The target was thiopurine S-methyltransferase from Piscirickettsiaceae.

Target sequence: MDAEFWHQMWERPQQGFHQPQPNDFLTRYWPSLNLNGNETVLVPLCGKSVDMNWLVQQGHSVLGVELSQKALDAFVSEHQLVSEPLEHAVFDGHQTAEMRLFCGDFFKLSEEDCRDVKAFYDRAALVALPSDMRQRYAVHLADICAENVTGLLVVMDYDQAAMSGPPFSVSDAEVEQLFSESFELQKIASATAERKGVEVTESVYVCQRKNR

Starting minibinder sequence: GLSPLEIYASAKESAEWYEDPDEAMRALLLISHALGVPSDVLRRMDRADDLEEFLETLRAWAEEASQ

Here is the predicted structure of the unmutated complex.
Amino acid sequence: MDAEFWHQMWERPQQGFHQPQPNDFLTRYWPSLNLNGNETVLVPLCGKSVDMNWLVQQGHSVLGVELSQKALDAFVSEHQLVSEPLEHAVFDGHQTAEMRLFCGDFFKLSEEDCRDVKAFYDRAALVALPSDMRQRYAVHLADICAENVTGLLVVMDYDQAAMSGPPFSVSDAEVEQLFSESFELQKIASATAERKGVEVTESVYVCQRKNR
Amino acid sequence: GLSPLEIYASAKESAEWYEDPDEAMRALLLISHALGVPSDVLRRMDRADDLEEFLETLRAWAEEASQ
Repeated sequence: MDAEFWHQMWERPQQGFHQPQPNDFLTRYWPSLNLNGNETVLVPLCGKSVDMNWLVQQGHSVLGVELSQKALDAFVSEHQLVSEPLEHAVFDGHQTAEMRLFCGDFFKLSEEDCRDVKAFYDRAALVALPSDMRQRYAVHLADICAENVTGLLVVMDYDQAAMSGPPFSVSDAEVEQLFSESFELQKIASATAERKGVEVTESVYVCQRKNR
Repeated sequence: GLSPLEIYASAKESAEWYEDPDEAMRALLLISHALGVPSDVLRRMDRADDLEEFLETLRAWAEEASQ
């Protein structure tokens, strides 16, 4: 890992300043969803994540939902996006040619808002929620996802006694408990590393919305 | 649920876990909303220039709410 990382850095053109990079699990495992490449992707709790730019570069449109107005404004400004105000009864936000960035509460996002969504990407969203809210989140995600919507879910598992969170520990058993009624689940990867003296296992799931 | 002072203490601990202060602020805004921090306080936290100001805004609310 470290040697491969440094090797790739030496082979890339030197930039005048450092740019954030898309998440390695996203770039490596997104093809596992077997999408056509033009689907609208829901990104819950998206922040100003450059992962949204990466998804657009693959050909996707993005529906992002984020509570922080400052994060969405920064995303638009830092990437020099040409945007208009989002026109919506419930959400403020930004609209570009490729993105609808909803500023507000994920739990107010409706099935109608998501009718064109064919995929989702969950990283740093589920794990940001306390346990009771993870239950609500999983139910809500299932309710707004149409039949056969496919998603990539990245979770982390660690001894919760070592850290209070967020980010919270979400085990394989909890992923099954939260999602298996509504989604077919396939764990496609995991990696274990140390963070701040704590052993953390990250896991990647492909989720497919079952028929209702 | 958590008292205002417990919300602040938890947020301070969690912020130390994050390597990226922007990611910390986003996650903490989300959980603060979920835990019932008032909307006017959330808006002030969202406008903070850095993590220190963000946490100070939460602390000030938590102390006032606990009197």

All structures and binding outcomes described here were computed rather than measured.

The first mutant modeled was Glu13Asp, in the binder's first helix, and it appeared to leave binding unaffected. Glutamate had hydrogen-bonded to target Ser164, which the shorter aspartate scarcely reached. Other contacts shifted both ways, with binder Tyr18 gaining a hydrogen bond to the backbone of target Pro166 and binder Trp17 losing its contact with target Val198. The starting design remained the template, the best design so far and the basis for each new swap.

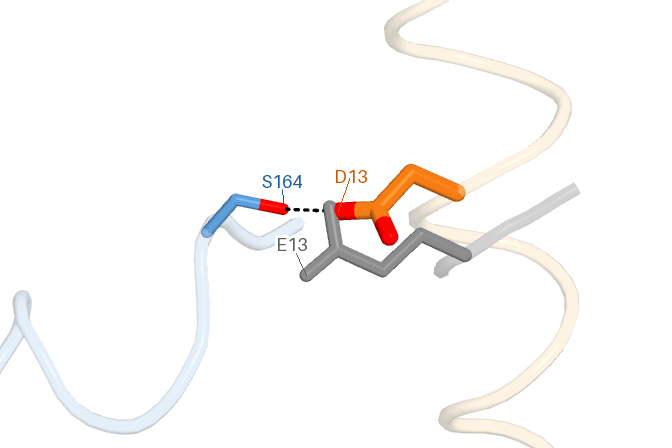
Glu13Asp beside target Ser164, with the old side chain in gray, the new one in orange and target residues in blue. Dashes in these pictures mark polar contacts in a single prediction; a bond that most other predictions lack is treated as absent in the text.

Once Glu23Arg was introduced in the second helix, the predicted interaction weakened sharply. The glutamate had only grazed target Arg123 and Ala124, yet the mutant could not be placed on the target with any confidence. A long, positive side chain was probably repelled by Arg123. The swap was discarded.

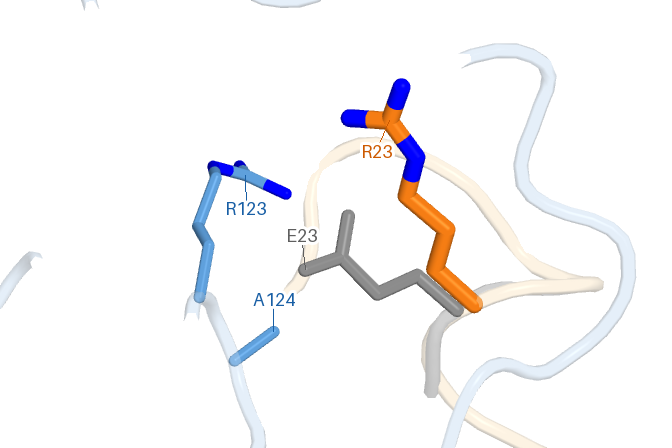
Glu23Arg laid onto the template's pose, near target Arg123 and Ala124.

With Glu23Ala on the binder, predicted binding fell below that of the template. Alanine made no consistent contact with the target, and a new hydrogen bond from binder His33 to target Asp105 did not compensate. Since alanine brought neither bulk nor positive charge, the glutamate itself seemed useful, perhaps through attraction to target Arg123. It was retained.

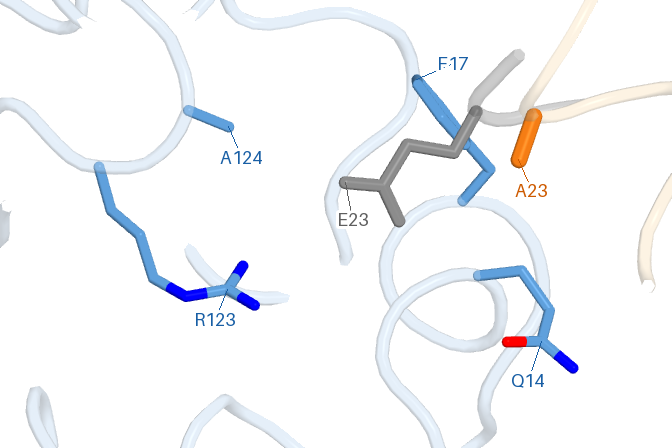
Glu23Ala with target Gln14, Phe17, Arg123 and Ala124.

The model indicated that Ile31Ala, further along the second helix, left the interface about as strong as before. Isoleucine had rested against target Pro130, Pro166 and Phe168, whereas alanine reached only Pro166. Binder Ala34 gained a contact with target Pro130, which may have offset some of the lost nonpolar packing. The template was unchanged.

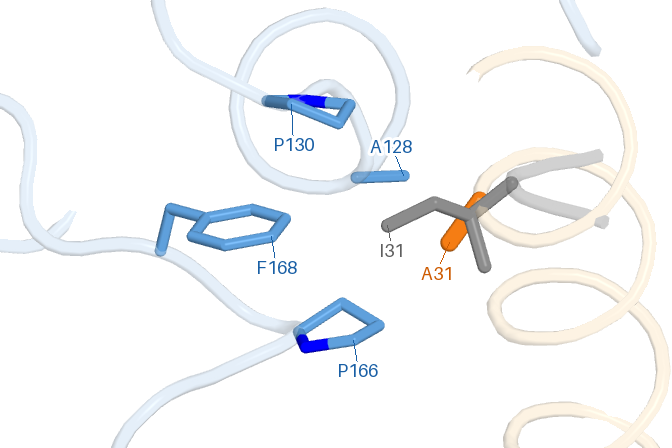
Ile31Ala with target Ala128, Pro130, Pro166 and Phe168.

Ala48Met, in the loop after the third helix, was modeled next and appeared to make no difference to binding. The backbone of the alanine had hydrogen-bonded to target Lys70, while methionine only brushed that residue. The bond seemed dispensable, and the longer side chain found nothing new to lie against. Alanine stayed.

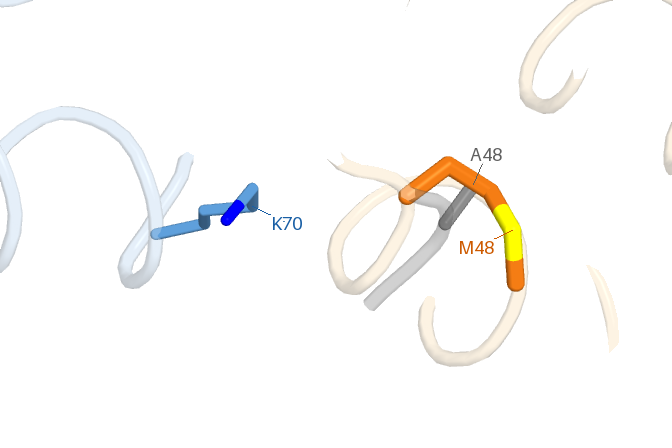
Ala48Met beside target Lys70.

When Glu23Asp was introduced, the computed interaction weakened. Aspartate preserved the negative charge but did not maintain even the glutamate's light contact with target Arg123 and Ala124. Being one methylene group shorter, it probably held its carboxylate too far from the arginine. The swap was not kept.

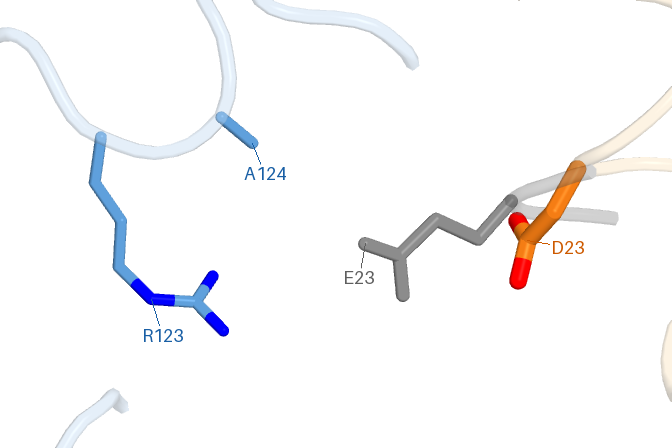
Glu23Asp near target Arg123 and Ala124.

Glu13Thr left predicted binding level with the template. The hydrogen bond to target Ser164 disappeared and threonine formed no lasting contact, although binder Ser14 gained a hydrogen bond to the backbone of target Gly165. Together with the aspartate mutant, this suggested that neither the charge nor the reach of residue 13 mattered much. The template stood.

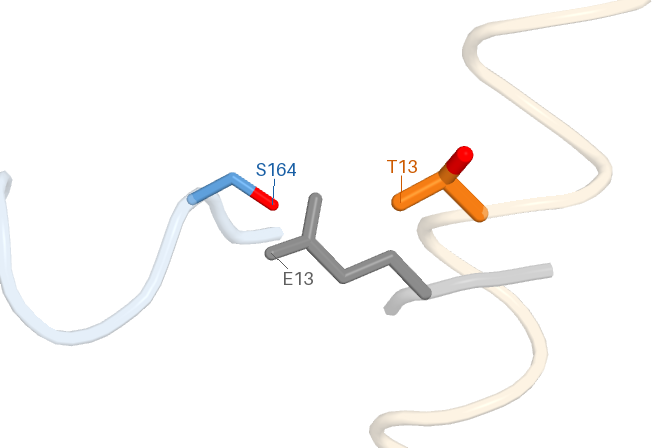
Glu13Thr beside target Ser164.

According to the model, Arg47Glu, in the third helix, strengthened the interface. Arginine had made only marginal contact with target Lys70. In the mutant, the backbone of residue 47 hydrogen-bonded to that lysine, and binder Asp49 formed a salt bridge with it. Reversing the charge probably removed a repulsion and let the lysine settle against an acidic stretch of the binder. This mutant became the template.

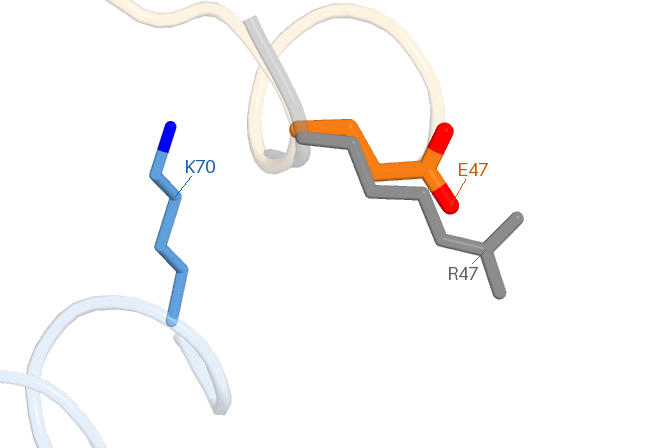
Arg47Glu beside target Lys70.

Modeled on this new template, the first-helix swap Ser14Gly appeared to impair binding. Serine had lain against target Pro166 and hydrogen-bonded to the backbones of Gly165 and Pro166; glycine, lacking a side chain, hardly met either. Despite gains elsewhere, binder Ser10, Glu13 and Trp17 lost contacts with target Ser164, Met163 and Lys196, respectively. In this background, the first helix seemed to loosen without the serine, so it was retained.

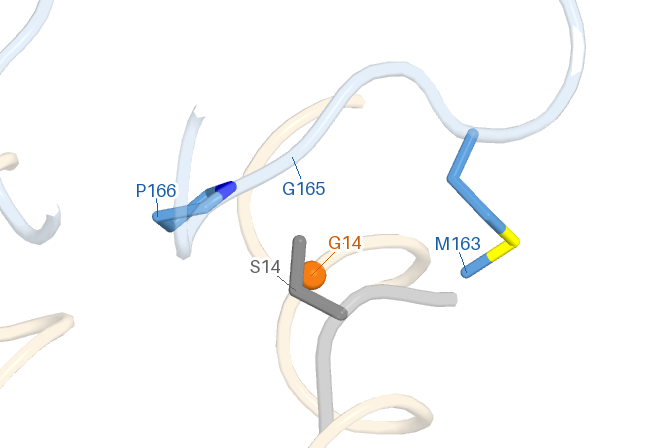
Ser14Gly with target Met163, Gly165 and Pro166.

Once Asp22Gln was placed in the second helix, the predicted interaction weakened. Aspartate had both packed against target Lys48 and formed a salt bridge with it. Neutral glutamine kept the packing but could not supply the charge pairing, a likely part of the cost. Binder Ser10 also lost its hydrogen bond to target Ser164. The swap was dropped.

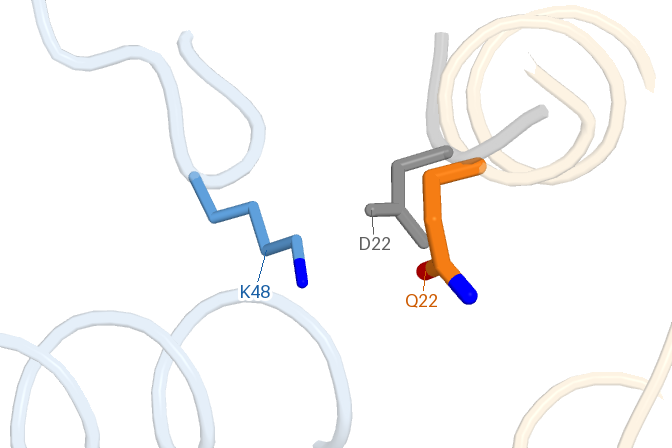
Asp22Gln beside target Lys48.

With Ala48Val, computed binding held steady against the template. Valine made only slight contact with target Lys70, and the backbone hydrogen bonds from binder residues 47 and 48 to that lysine were both lost. The benefit of Arg47Glu therefore probably owed more to charge than to its backbone bond. The template did not change.

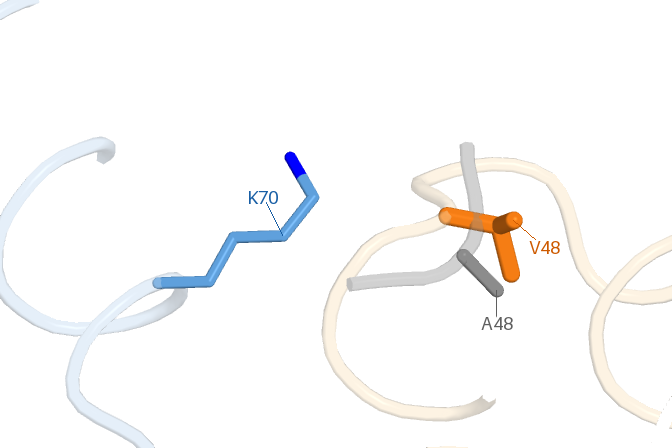
Ala48Val beside target Lys70.

The model predicted that Asp22Glu weakened the interface greatly. Glutamate kept the salt bridge to target Lys48 but lost the packing against it. Binder Trp17 also parted from target Tyr158 and Pro167, and binder Ser10 from target Ser164. Charge alone was evidently insufficient: pairing through a longer side chain may have displaced the binder. Aspartate, which was both short and acidic, was kept.

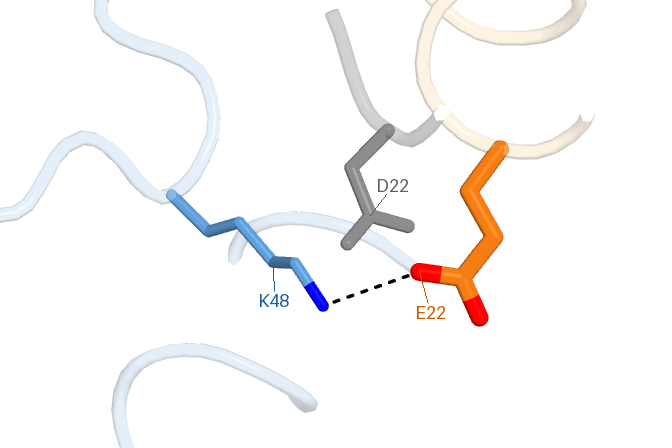
Asp22Glu beside target Lys48.

Glu23Gln was then modeled, and it appeared to reduce binding. In the current template, the glutamate formed a salt bridge with target Arg123. Glutamine, similar in length but uncharged, held no stable contact, and new contacts by binder Trp17 and Arg26 did not make up the deficit. The four swaps at this position implied that it needed both negative charge and reach. Glu23 remained.

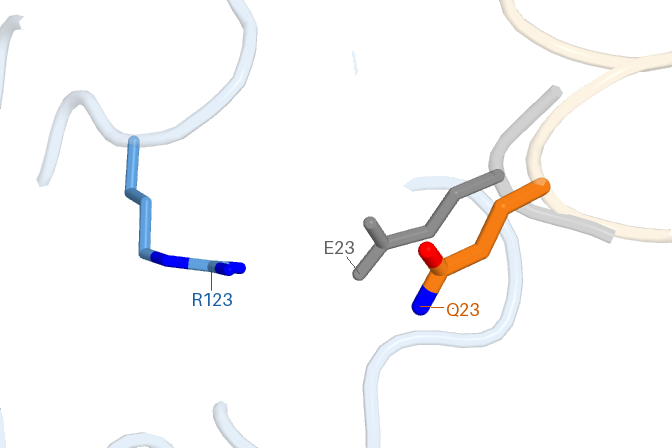
Glu23Gln beside target Arg123.

After Glu16Val was introduced in the first helix, the computed interaction weakened. Both residues merely skimmed target Lys196, so their direct contacts did not explain the result. Binder Ser10 did lose its bond to target Ser164, and binder Trp17 its contact with target Tyr158. Valine may have suited the helix less well, or forfeited a longer-range attraction to the lysine. It was not adopted.

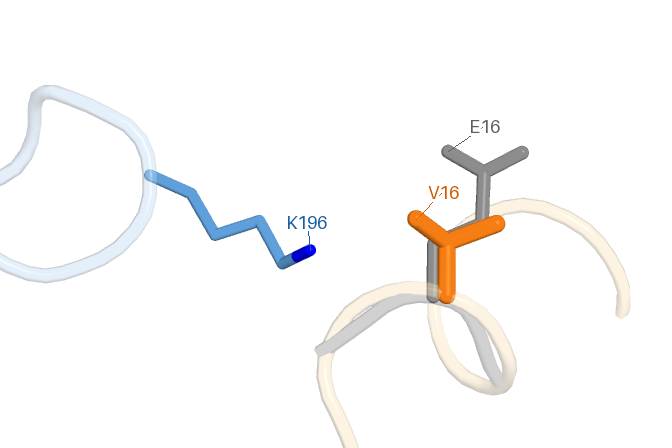
Glu16Val near target Lys196.

With Arg26Ser in the second helix, predicted binding rose far above that of the template. Arginine had hydrogen-bonded to the backbones of target Leu45 and Ala124 and pressed against Gly47 and Glu66. Serine only lightly touched target Gly47, Glu66, Ser68 and Ala71. Binder Asp46 gained a hydrogen bond to the backbone of target Lys70, while binder Ala27 lost contact with target Pro166. These changes hardly accounted for so large a gain; possibly, fitting a bulky, charged side chain here had cost more than its bonds repaid. The mutant became the template, carrying Arg26Ser/Arg47Glu.

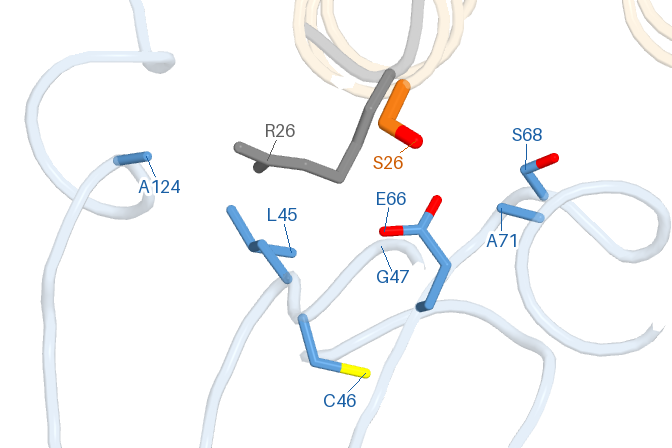
Arg26Ser with target Leu45, Cys46, Gly47, Glu66, Ser68, Ala71 and Ala124.

The model indicated that Tyr18Phe, in the loop after the first helix, severely weakened the interface. Both rings lay against target Pro166 and Pro167, and binder His33 even gained a hydrogen bond to target Asp105, so the contacts left the loss unexplained. Because the residues differed only by a hydroxyl group, that group presumably mattered, perhaps in positioning the loop. Tyrosine was retained.

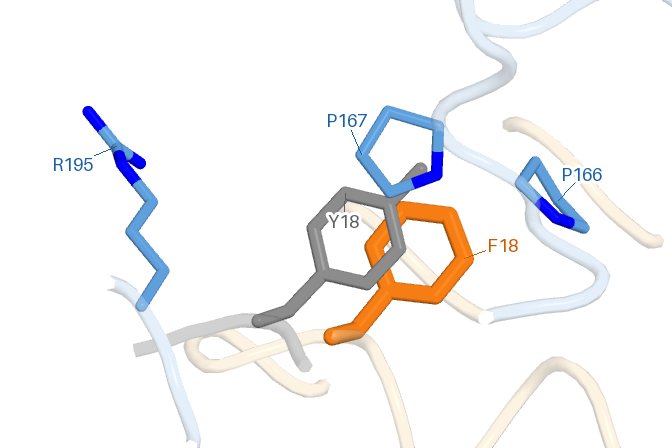
Tyr18Phe with target Pro166, Pro167 and Arg195.

Ser14Gly was modeled again, now on the Arg26Ser/Arg47Glu template, and it appeared to leave binding essentially unchanged. Glycine again gave up the serine's hydrogen bond and packing with target Pro166. Binder Leu30 gained contact with target Leu67, while binder Ile31 lost contact with target Phe168. The neighboring first-helix contacts survived this time, suggesting that the serine's value depended on the rest of the binder. The template stayed as it was.

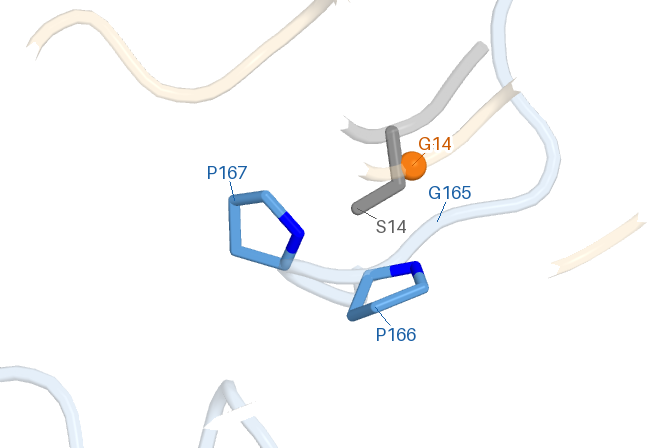
Ser14Gly with target Gly165, Pro166 and Pro167.

Once Ile31Trp was introduced, the predicted interaction strengthened. Tryptophan met the same target residues as isoleucine had, Pro130, Pro166 and Phe168, but its broad ring probably covered them more fully. Binder Ala34 and Leu35 also came to rest on target Pro130, and binder His33 hydrogen-bonded to target Asp105. Since alanine had been tolerated earlier, isoleucine may have made little use of this nonpolar patch. The swap was kept.

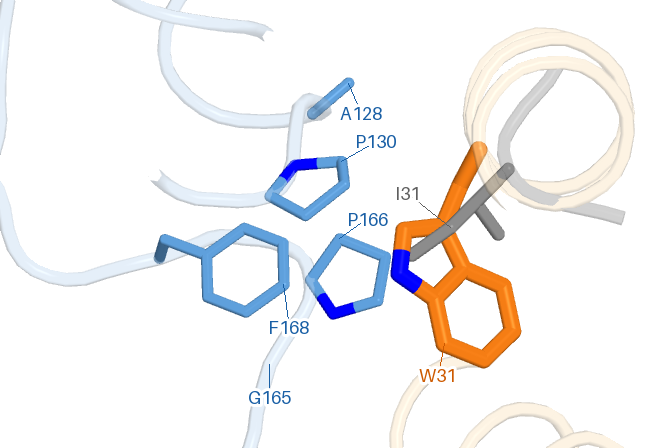
Ile31Trp with target Ala128, Pro130, Gly165, Pro166 and Phe168.

The best design overall was Arg26Ser/Ile31Trp/Arg47Glu, which had a confidently modeled interface and was predicted to bind far better than the starting design.

Final sequence: GLSPLEIYASAKESAEWYEDPDEAMSALLLWSHALGVPSDVLRRMDEADDLEEFLETLRAWAEEASQ

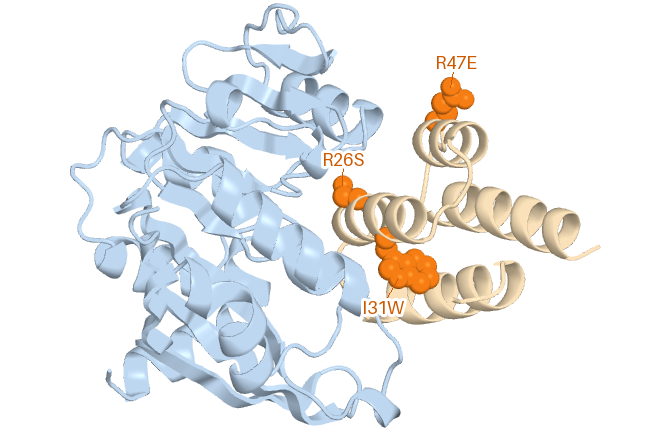
The final complex, with the target in pale blue, the binder in pale orange and the side chains that differ from the start as orange spheres.

The predictions favored a binder that covered the target's proline-rich surface with aromatic side chains: Trp31 against target Pro130, Pro166 and Phe168, and Tyr18, with its hydroxyl, against target Pro166 and Pro167. Binder Trp17 spanned target Met163, Pro167, Arg195, Lys196, Val198 and Val200, and binder Leu28, Leu29, Leu30, His33, Ala34 and Leu35 extended the packing, although none of these was tested by a swap.

Around this core, the predictions favored acidic residues matched to the target's positive charges. These were a short aspartate at binder position 22 for target Lys48, a longer glutamate at 23 for target Arg123, and Glu47 with Asp49 near target Lys70, whose backbone the untested binder Asp46 also engaged. At binder position 26, a small serine was strongly preferred to arginine. Positions 13 and 48 tolerated the swaps tried without gaining from them, and Ser14 helped in one background only. The models argued against arginine at 23, 26 or 47, valine at 16, and seemingly conservative swaps that removed the hydroxyl at 18 or altered the length or charge at 22 and 23.